# Mutants of a minibinder against a Thoeris anti-defense 2-like domain-containing protein

The target is a Thoeris anti-defense 2-like domain-containing protein, possibly a single domain of it.

Target sequence: MNYDDAMIALTAGMLMTRASMSGDFIAMDVSKSGIISGVPLVIYKKGMFAGEYIATEEDKTATDWAVFTVAQD

Starting binder sequence: QNLHRNRRILSVQYLRYDKDTPPLIIVRVEDGNYTATVIYEFEGDKLINSLLAAIDFKGKFDDKEFMKEVFREAFRVYKRN

Co-folded model of the target and the binder:
Amino acid sequence: MNYDDAMIALTAGMLMTRASMSGDFIAMDVSKSGIISGVPLVIYKKGMFAGEYIATEEDKTATDWAVFTVAQD
Amino acid sequence: QNLHRNRRILSVQYLRYDKDTPPLIIVRVEDGNYTATVIYEFEGDKLINSLLAAIDFKGKFDDKEFMKEVFREAFRVYKRN
């Protein structure tokens, strides 16, 4: 999906990723009052909270956005 | 819990990225009109972080009884793995 569709999915509580993120994922964090101008986007790296996500131009033009899924039960 | 009939847990998933990082418990929840994701980070017997992912669900985040149920189920799955 493209970037705009990924942003819509984030508002529905989906976790989003791209192939270039090597298994990291992005979330829209509504439970923490982290100071993020505008949309409260955060990134998890290697399964750990890594702070604010700031989209690059490459991210915004990408079409390989996908829902992050856990491969295990 | 019958107090909030439109709210339920859809899935609880365990994610461990590697042996050197704390596992995540990823919980999908439903509130009649929309879904959300709750992410818990545990280390040992201790919750070290939590996150609610969804804008529309934030207005109902103060349902303490449902959130206790969500946490209880997340911790159960964590302890099984």

All structures and effects on binding reported here come from computation, not experiment.

(1) The binder mutant Y17→W with P22→T is predicted to bind about as well as the starting design, which remains the incumbent (the best design so far). Both positions lie in loops. The larger W17 ring keeps the contact with target K46 and also reaches target G23, while T22, like the proline, only grazes target G47.

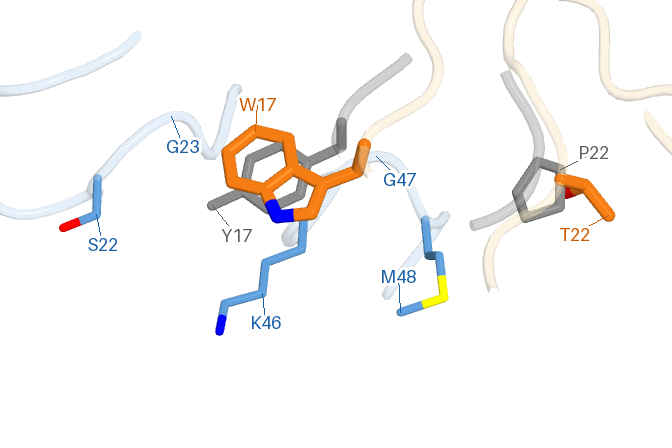
Y17→W and P22→T near target G23, K46 and G47, with old side chains gray, new ones orange and target residues blue. Here and below, any dashes link polar atoms that lie close in one sampled model; the discussion ignores those that don't recur across predictions.

(2) Swapped into the incumbent, A54→G boosts predicted binding. The alanine, in the loop after strand 4, makes only glancing contact with target T11, G13, M28 and V30, whereas glycine forms a main-chain hydrogen bond with the backbone of target M28. Removing the methyl group probably lets the two backbones approach. This mutant becomes the incumbent.

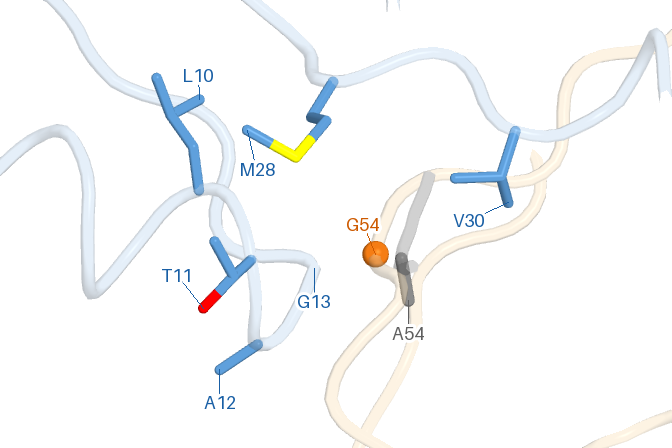
A54→G beside target T11, G13, M28 and V30.

(3) As far as modelled binding goes, R28→Q with D56→K is neutral. On strand 2, glutamine keeps the arginine's faint contact with target M14 but not with target G13. In the loop, K56 lacks the aspartate's backbone hydrogen bond to target T11 and finds no stable partner. Neither mutation is retained.

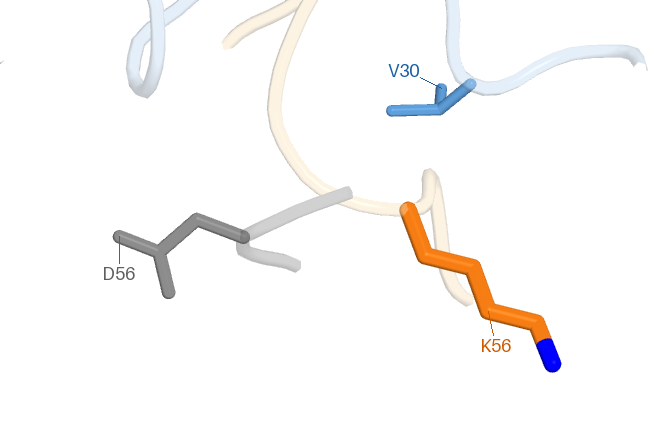
D56→K near target V30, with the old binder superimposed on the new pose.

(4) For I26→V, the computed verdict is neutral. The shorter strand 2 side chain rests against target V70 instead of target L15, apparently trading one hydrophobic contact for a comparable one. I26 stays.

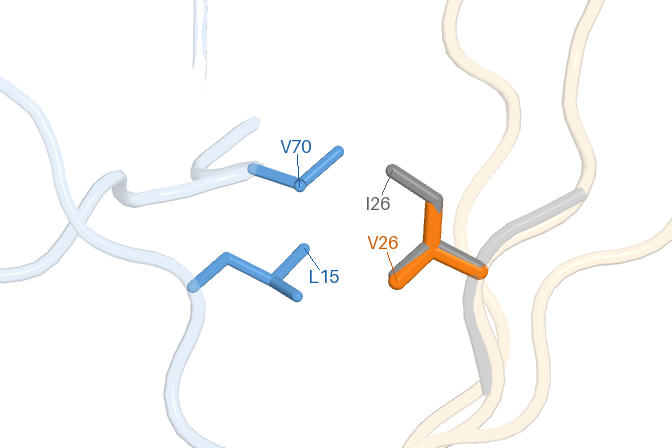
I26→V with target L15 and V70.

(5) Consider Q13→S with D56→N: relative to the incumbent, predicted affinity is raised. Position 13, on strand 1, lies against target V70 before and after, and position 56 keeps its backbone hydrogen bond to target T11. The contacts do not explain the gain, and neither the smaller side chain nor the removed charge can be credited alone. Both mutations are carried forward.

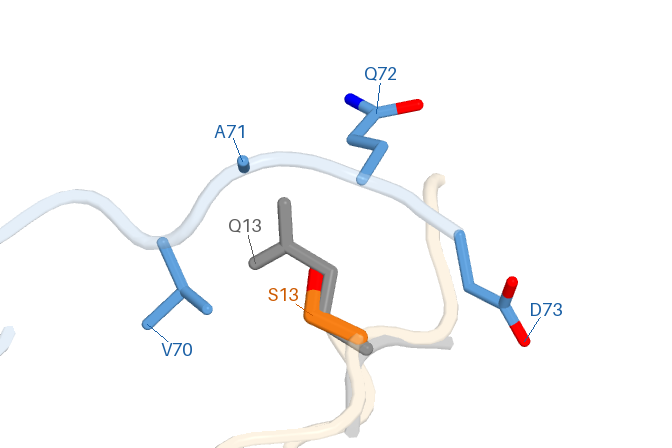
Q13→S beside target V70 through D73.

(6) The L52→Y mutant's affinity is estimated to be higher than the incumbent's. This strand 4 residue keeps its backbone pairing with target V30, adds a main-chain hydrogen bond to target S31, and shifts its packing from the former to the latter. Binder K58 gains a hydrogen bond to the target V30 backbone, while binder I55 loses contact with target M28 and V30. The broad ring may seat the strand better along this target loop. Y52 joins the incumbent.

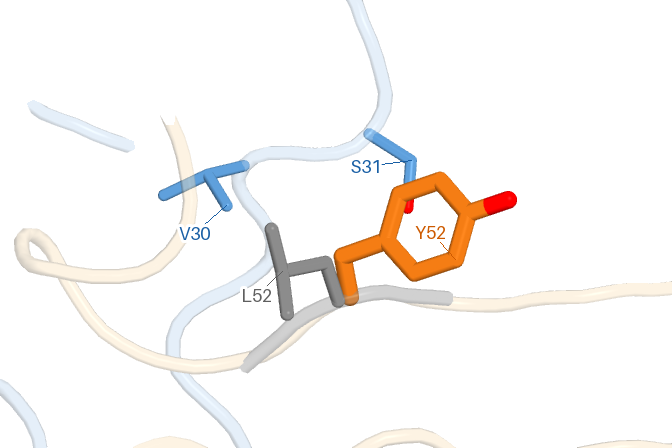
L52→Y with target V30 and S31.

(7) In predicted binding, the G54→Q mutant underperforms the incumbent by a wide margin. Glutamine loses the backbone hydrogen bond to target M28 and merely brushes the surrounding residues, suggesting that a side chain holds the backbones apart. Binder L51 also leaves target F49, and binder K58 loses its bond to target V30. A new hydrogen bond from binder E41 to target Y44 does not compensate.

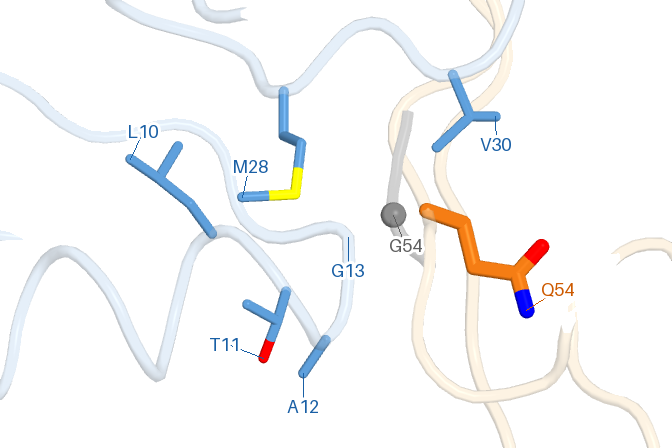
G54→Q beside target T11, G13, M28 and V30.

(8) Introduced into the incumbent, E41→Q does not appreciably alter computed binding. The strand 3 glutamate has no persistent partner, whereas glutamine hydrogen-bonds to the target G47 backbone and lies against target M48. Binder T21 and N49 gain contacts with target G47 and Y44, respectively, and binder K58 exchanges its hydrogen bond to target V30 for packing. The extra contacts bring no net advantage, and E41 stays.

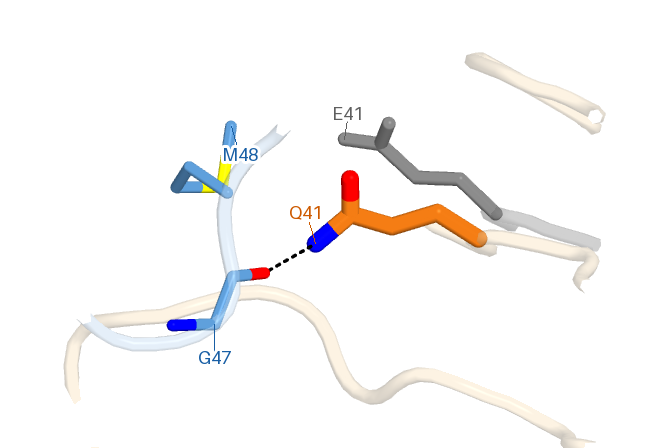
E41→Q with target G47 and M48.

(9) For predicted binding, A53→V is neutral. On strand 4, valine turns the alanine's marginal contacts with target G13, A27 and M28 into firm packing. However, binder T37 loses target L15 and binder L51 loses target F49, so the local gain may be offset nearby. A53 stays.

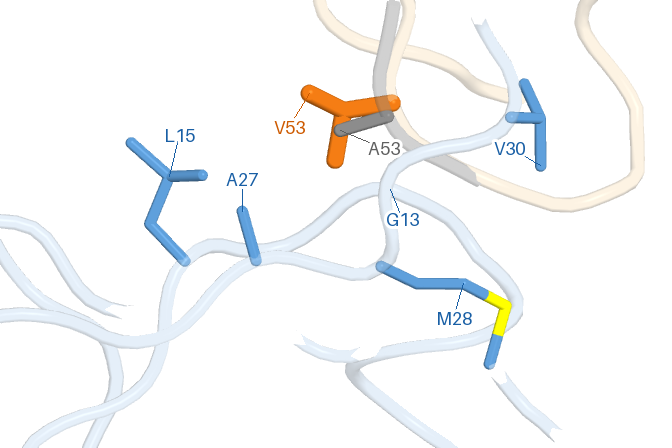
A53→V among target G13, L15, A27 and M28.

(10) The computed verdict on R28→Y is neutral. In the incumbent, arginine hydrogen-bonds to the backbone of target G13, while tyrosine bonds to that of target F68. One polar anchor seems to substitute for the other, and the incumbent is unchanged.

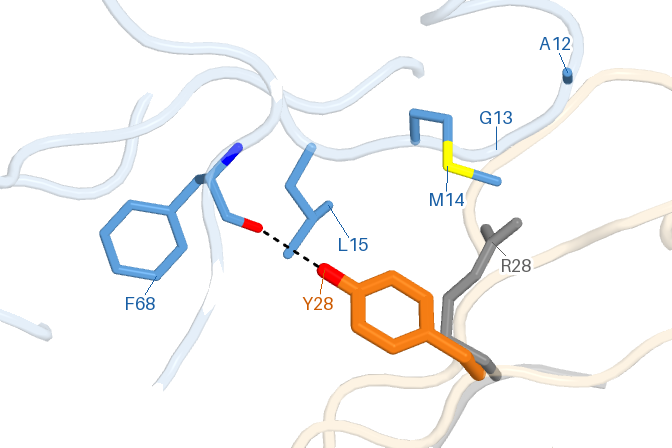
R28→Y near target G13, M14 and F68.

(11) With F57→R, predicted affinity is lowered sharply. The loop phenylalanine rests on target V30, whereas arginine makes no lasting contact, and the neighbouring binder K58 loses its bond to the same valine. Binder I55 regains target M28, to little avail. A flexible, charged side chain is probably a poor cover for this nonpolar spot.

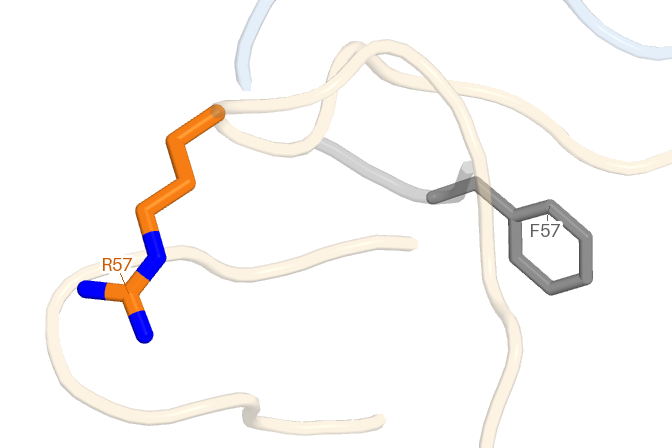
F57→R, with the old binder superimposed on the new pose and no target residue close enough to draw.

(12) The affinity of the I39→F with N81→I mutant is estimated to be far below the incumbent's. On strand 3, F39 keeps the contacts with target L15, F25 and Y44 and adds target A27. Yet binder L15, L24 and I26 lose their packing against target V70, F25 and L15, respectively. At the C terminus, I81 gives up a slight contact with target D73. The ring may wedge the hydrophobic surfaces apart, although neither mutation is tested alone.

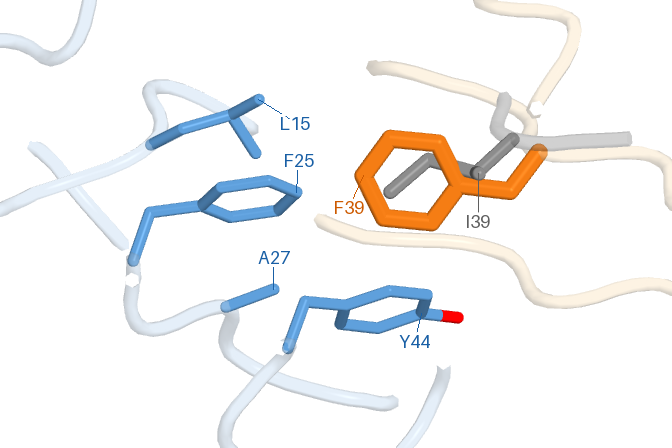
I39→F among target L15, F25, A27 and Y44.

(13) The A53→T mutant underperforms the incumbent in modelled binding. Threonine hydrogen-bonds to the target G13 backbone and presses against target M28, but binder G54 loses its backbone bond to that methionine. Since the similarly sized valine is tolerated, the hydroxyl group is a likelier cause than bulk.

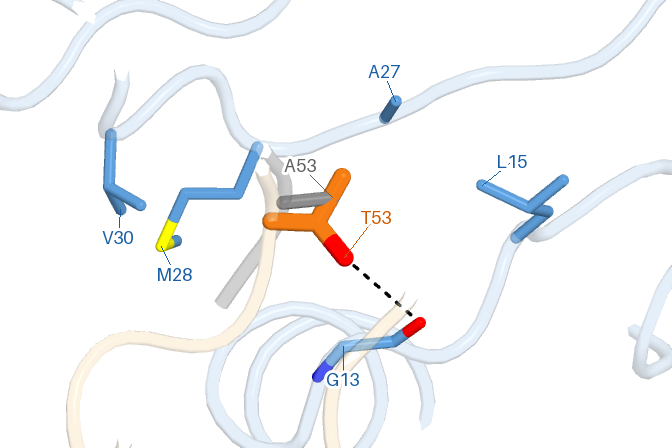
A53→T among target G13, A27 and M28.

(14) Placed in the incumbent, G54→Y severely impairs predicted binding. Despite its size, tyrosine only skims target T11, G13, M28 and V30. As with glutamine, the backbone bond to target M28 disappears, along with the contacts of binder L51 with target F49 and binder K58 with target V30.

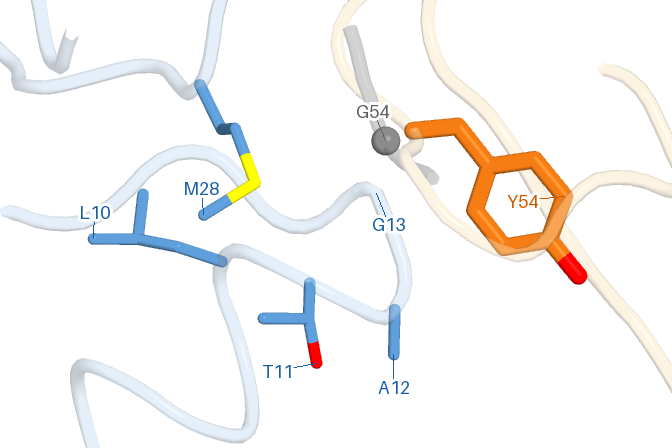
G54→Y beside target T11, G13 and M28.

(15) As far as computed binding goes, F57→M is detrimental. Methionine scarcely reaches target V30, and binder K58 again loses its hydrogen bond. The penalty is smaller than with arginine, consistent with a nonpolar chain partly replacing the aromatic ring.

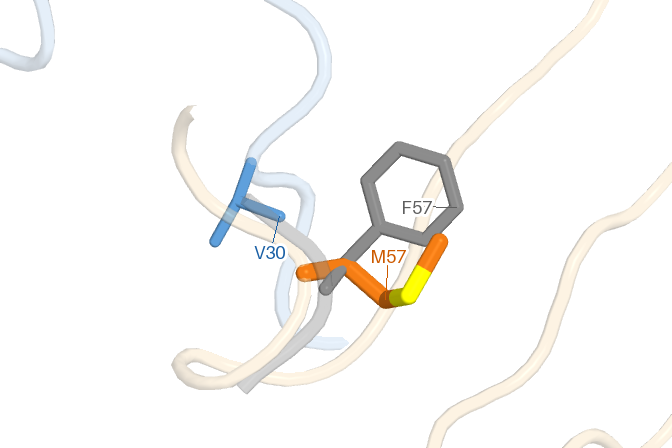
F57→M with target V30.

(16) For G54→V, the predicted verdict is a large loss. Valine does pack against target V30, but it forfeits the backbone bond to target M28 and the same binder L51 and K58 contacts. Alanine, glutamine, tyrosine and valine all rank below glycine, which points to a lack of room or a backbone conformation that favors glycine.

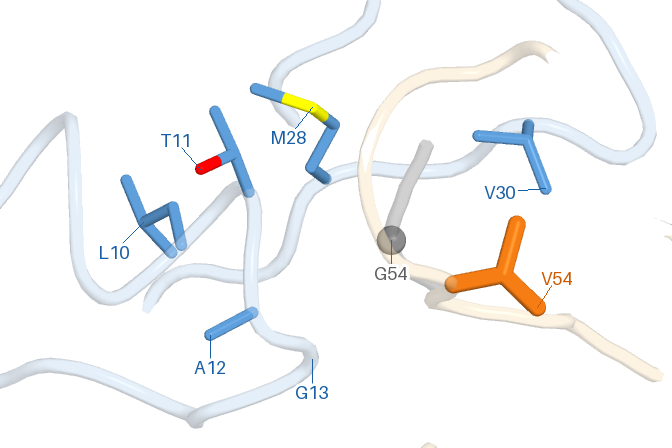
G54→V beside target G13, M28 and V30.

(17) Consider A53→I: modelled affinity is lowered relative to the incumbent. Isoleucine contacts target G13, L15, A27 and M28, and binder E41 gains a bond to target Y44, while binder T37 loses target L15. The neutral valine mutant also loses that contact, so the likelier difference is that isoleucine overfills the site.

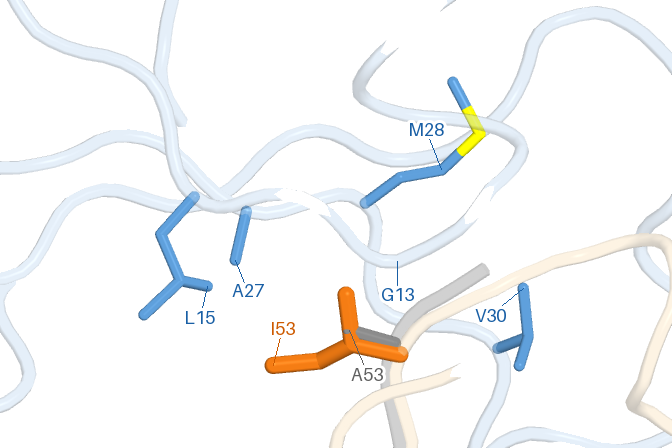
A53→I among target G13, L15, A27 and M28.

(18) The N56→Y mutant's affinity is estimated to be lower than the incumbent's. Asparagine here lightly touches target T11, whereas tyrosine holds no consistent contact. Binder T37 loses target L15, and binder K58 its bond to target V30. Each loss also occurs in a neutral mutant, so the contacts leave the cause uncertain.

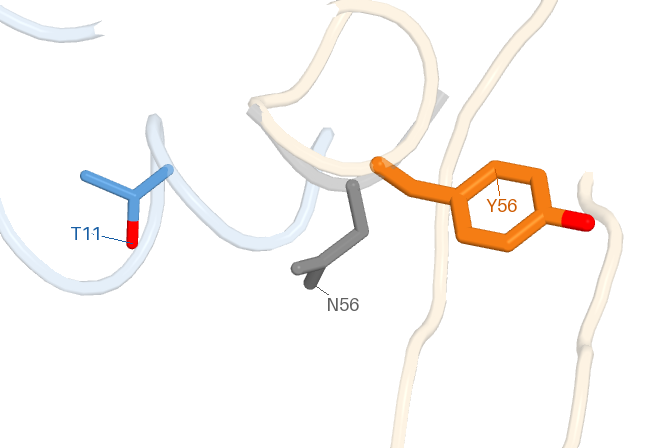
N56→Y near target T11.

(19) In predicted binding, the Y52→T mutant falls far short of the incumbent. Threonine preserves the main-chain hydrogen bonds to target V30 and S31, but, like the earlier leucine, it packs against the valine rather than the serine, and the binder K58 hydrogen bond is absent. The tyrosine side chain therefore appears to contribute beyond backbone pairing.

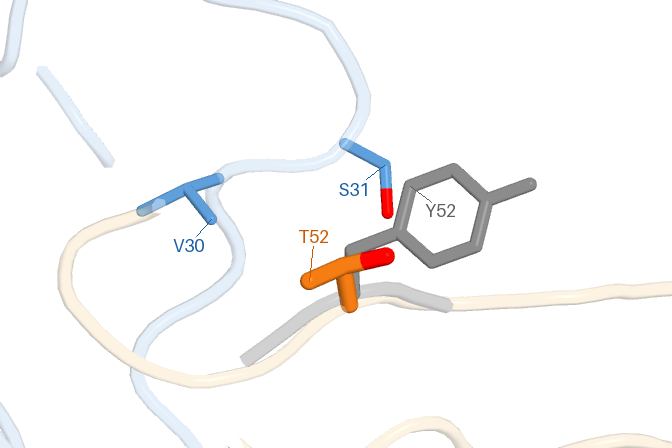
Y52→T with target V30 and S31.

The best design overall is mutant 6, which carries Q13→S, L52→Y, A54→G and D56→N. It ranks far above the start in predicted binding, and its interface is modelled with confidence.

Final binder sequence: QNLHRNRRILSVSYLRYDKDTPPLIIVRVEDGNYTATVIYEFEGDKLINSLYAGINFKGKFDDKEFMKEVFREAFRVYKRN

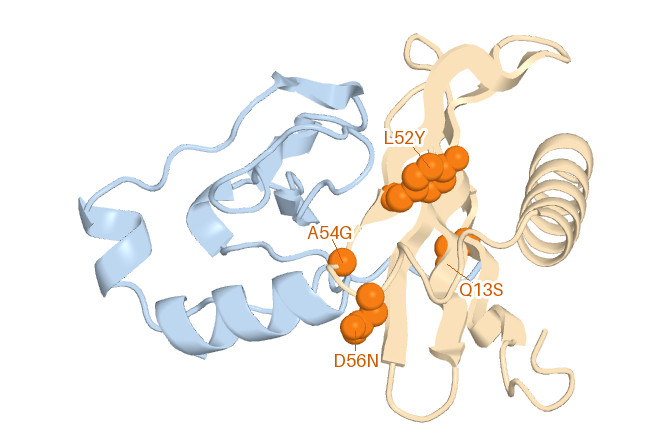
The final complex, with the target pale blue, the binder pale orange and the side chains that differ from the start as orange spheres.

The predictions favor a binder that lays strand 4 and the following loop closely along target M28 to S31, secured by backbone hydrogen bonds. Of the residues tried, this segment does best with tyrosine at 52, a small nonpolar residue (alanine or valine) at 53, glycine at 54, and phenylalanine at 57 to cover target V30. Serine at 13 and asparagine at 56 are supported as a pair. Alongside, binder L15, L24, I26, I39 and L51 form a hydrophobic face over target L15, F25, Y44, F49, F68 and V70, while binder R28, T35 and T37 hydrogen-bond to the target backbone at A12 and G13.

The predictions disfavor any side chain at binder position 54, threonine at 52, threonine or isoleucine at 53, tyrosine at 56, arginine or methionine at 57, and possibly added bulk at 39. Positions 17, 22, 26, 28 and 41 tolerate the mutations tried without benefit. Against this target, a close backbone fit appears to matter more than additional side-chain contacts.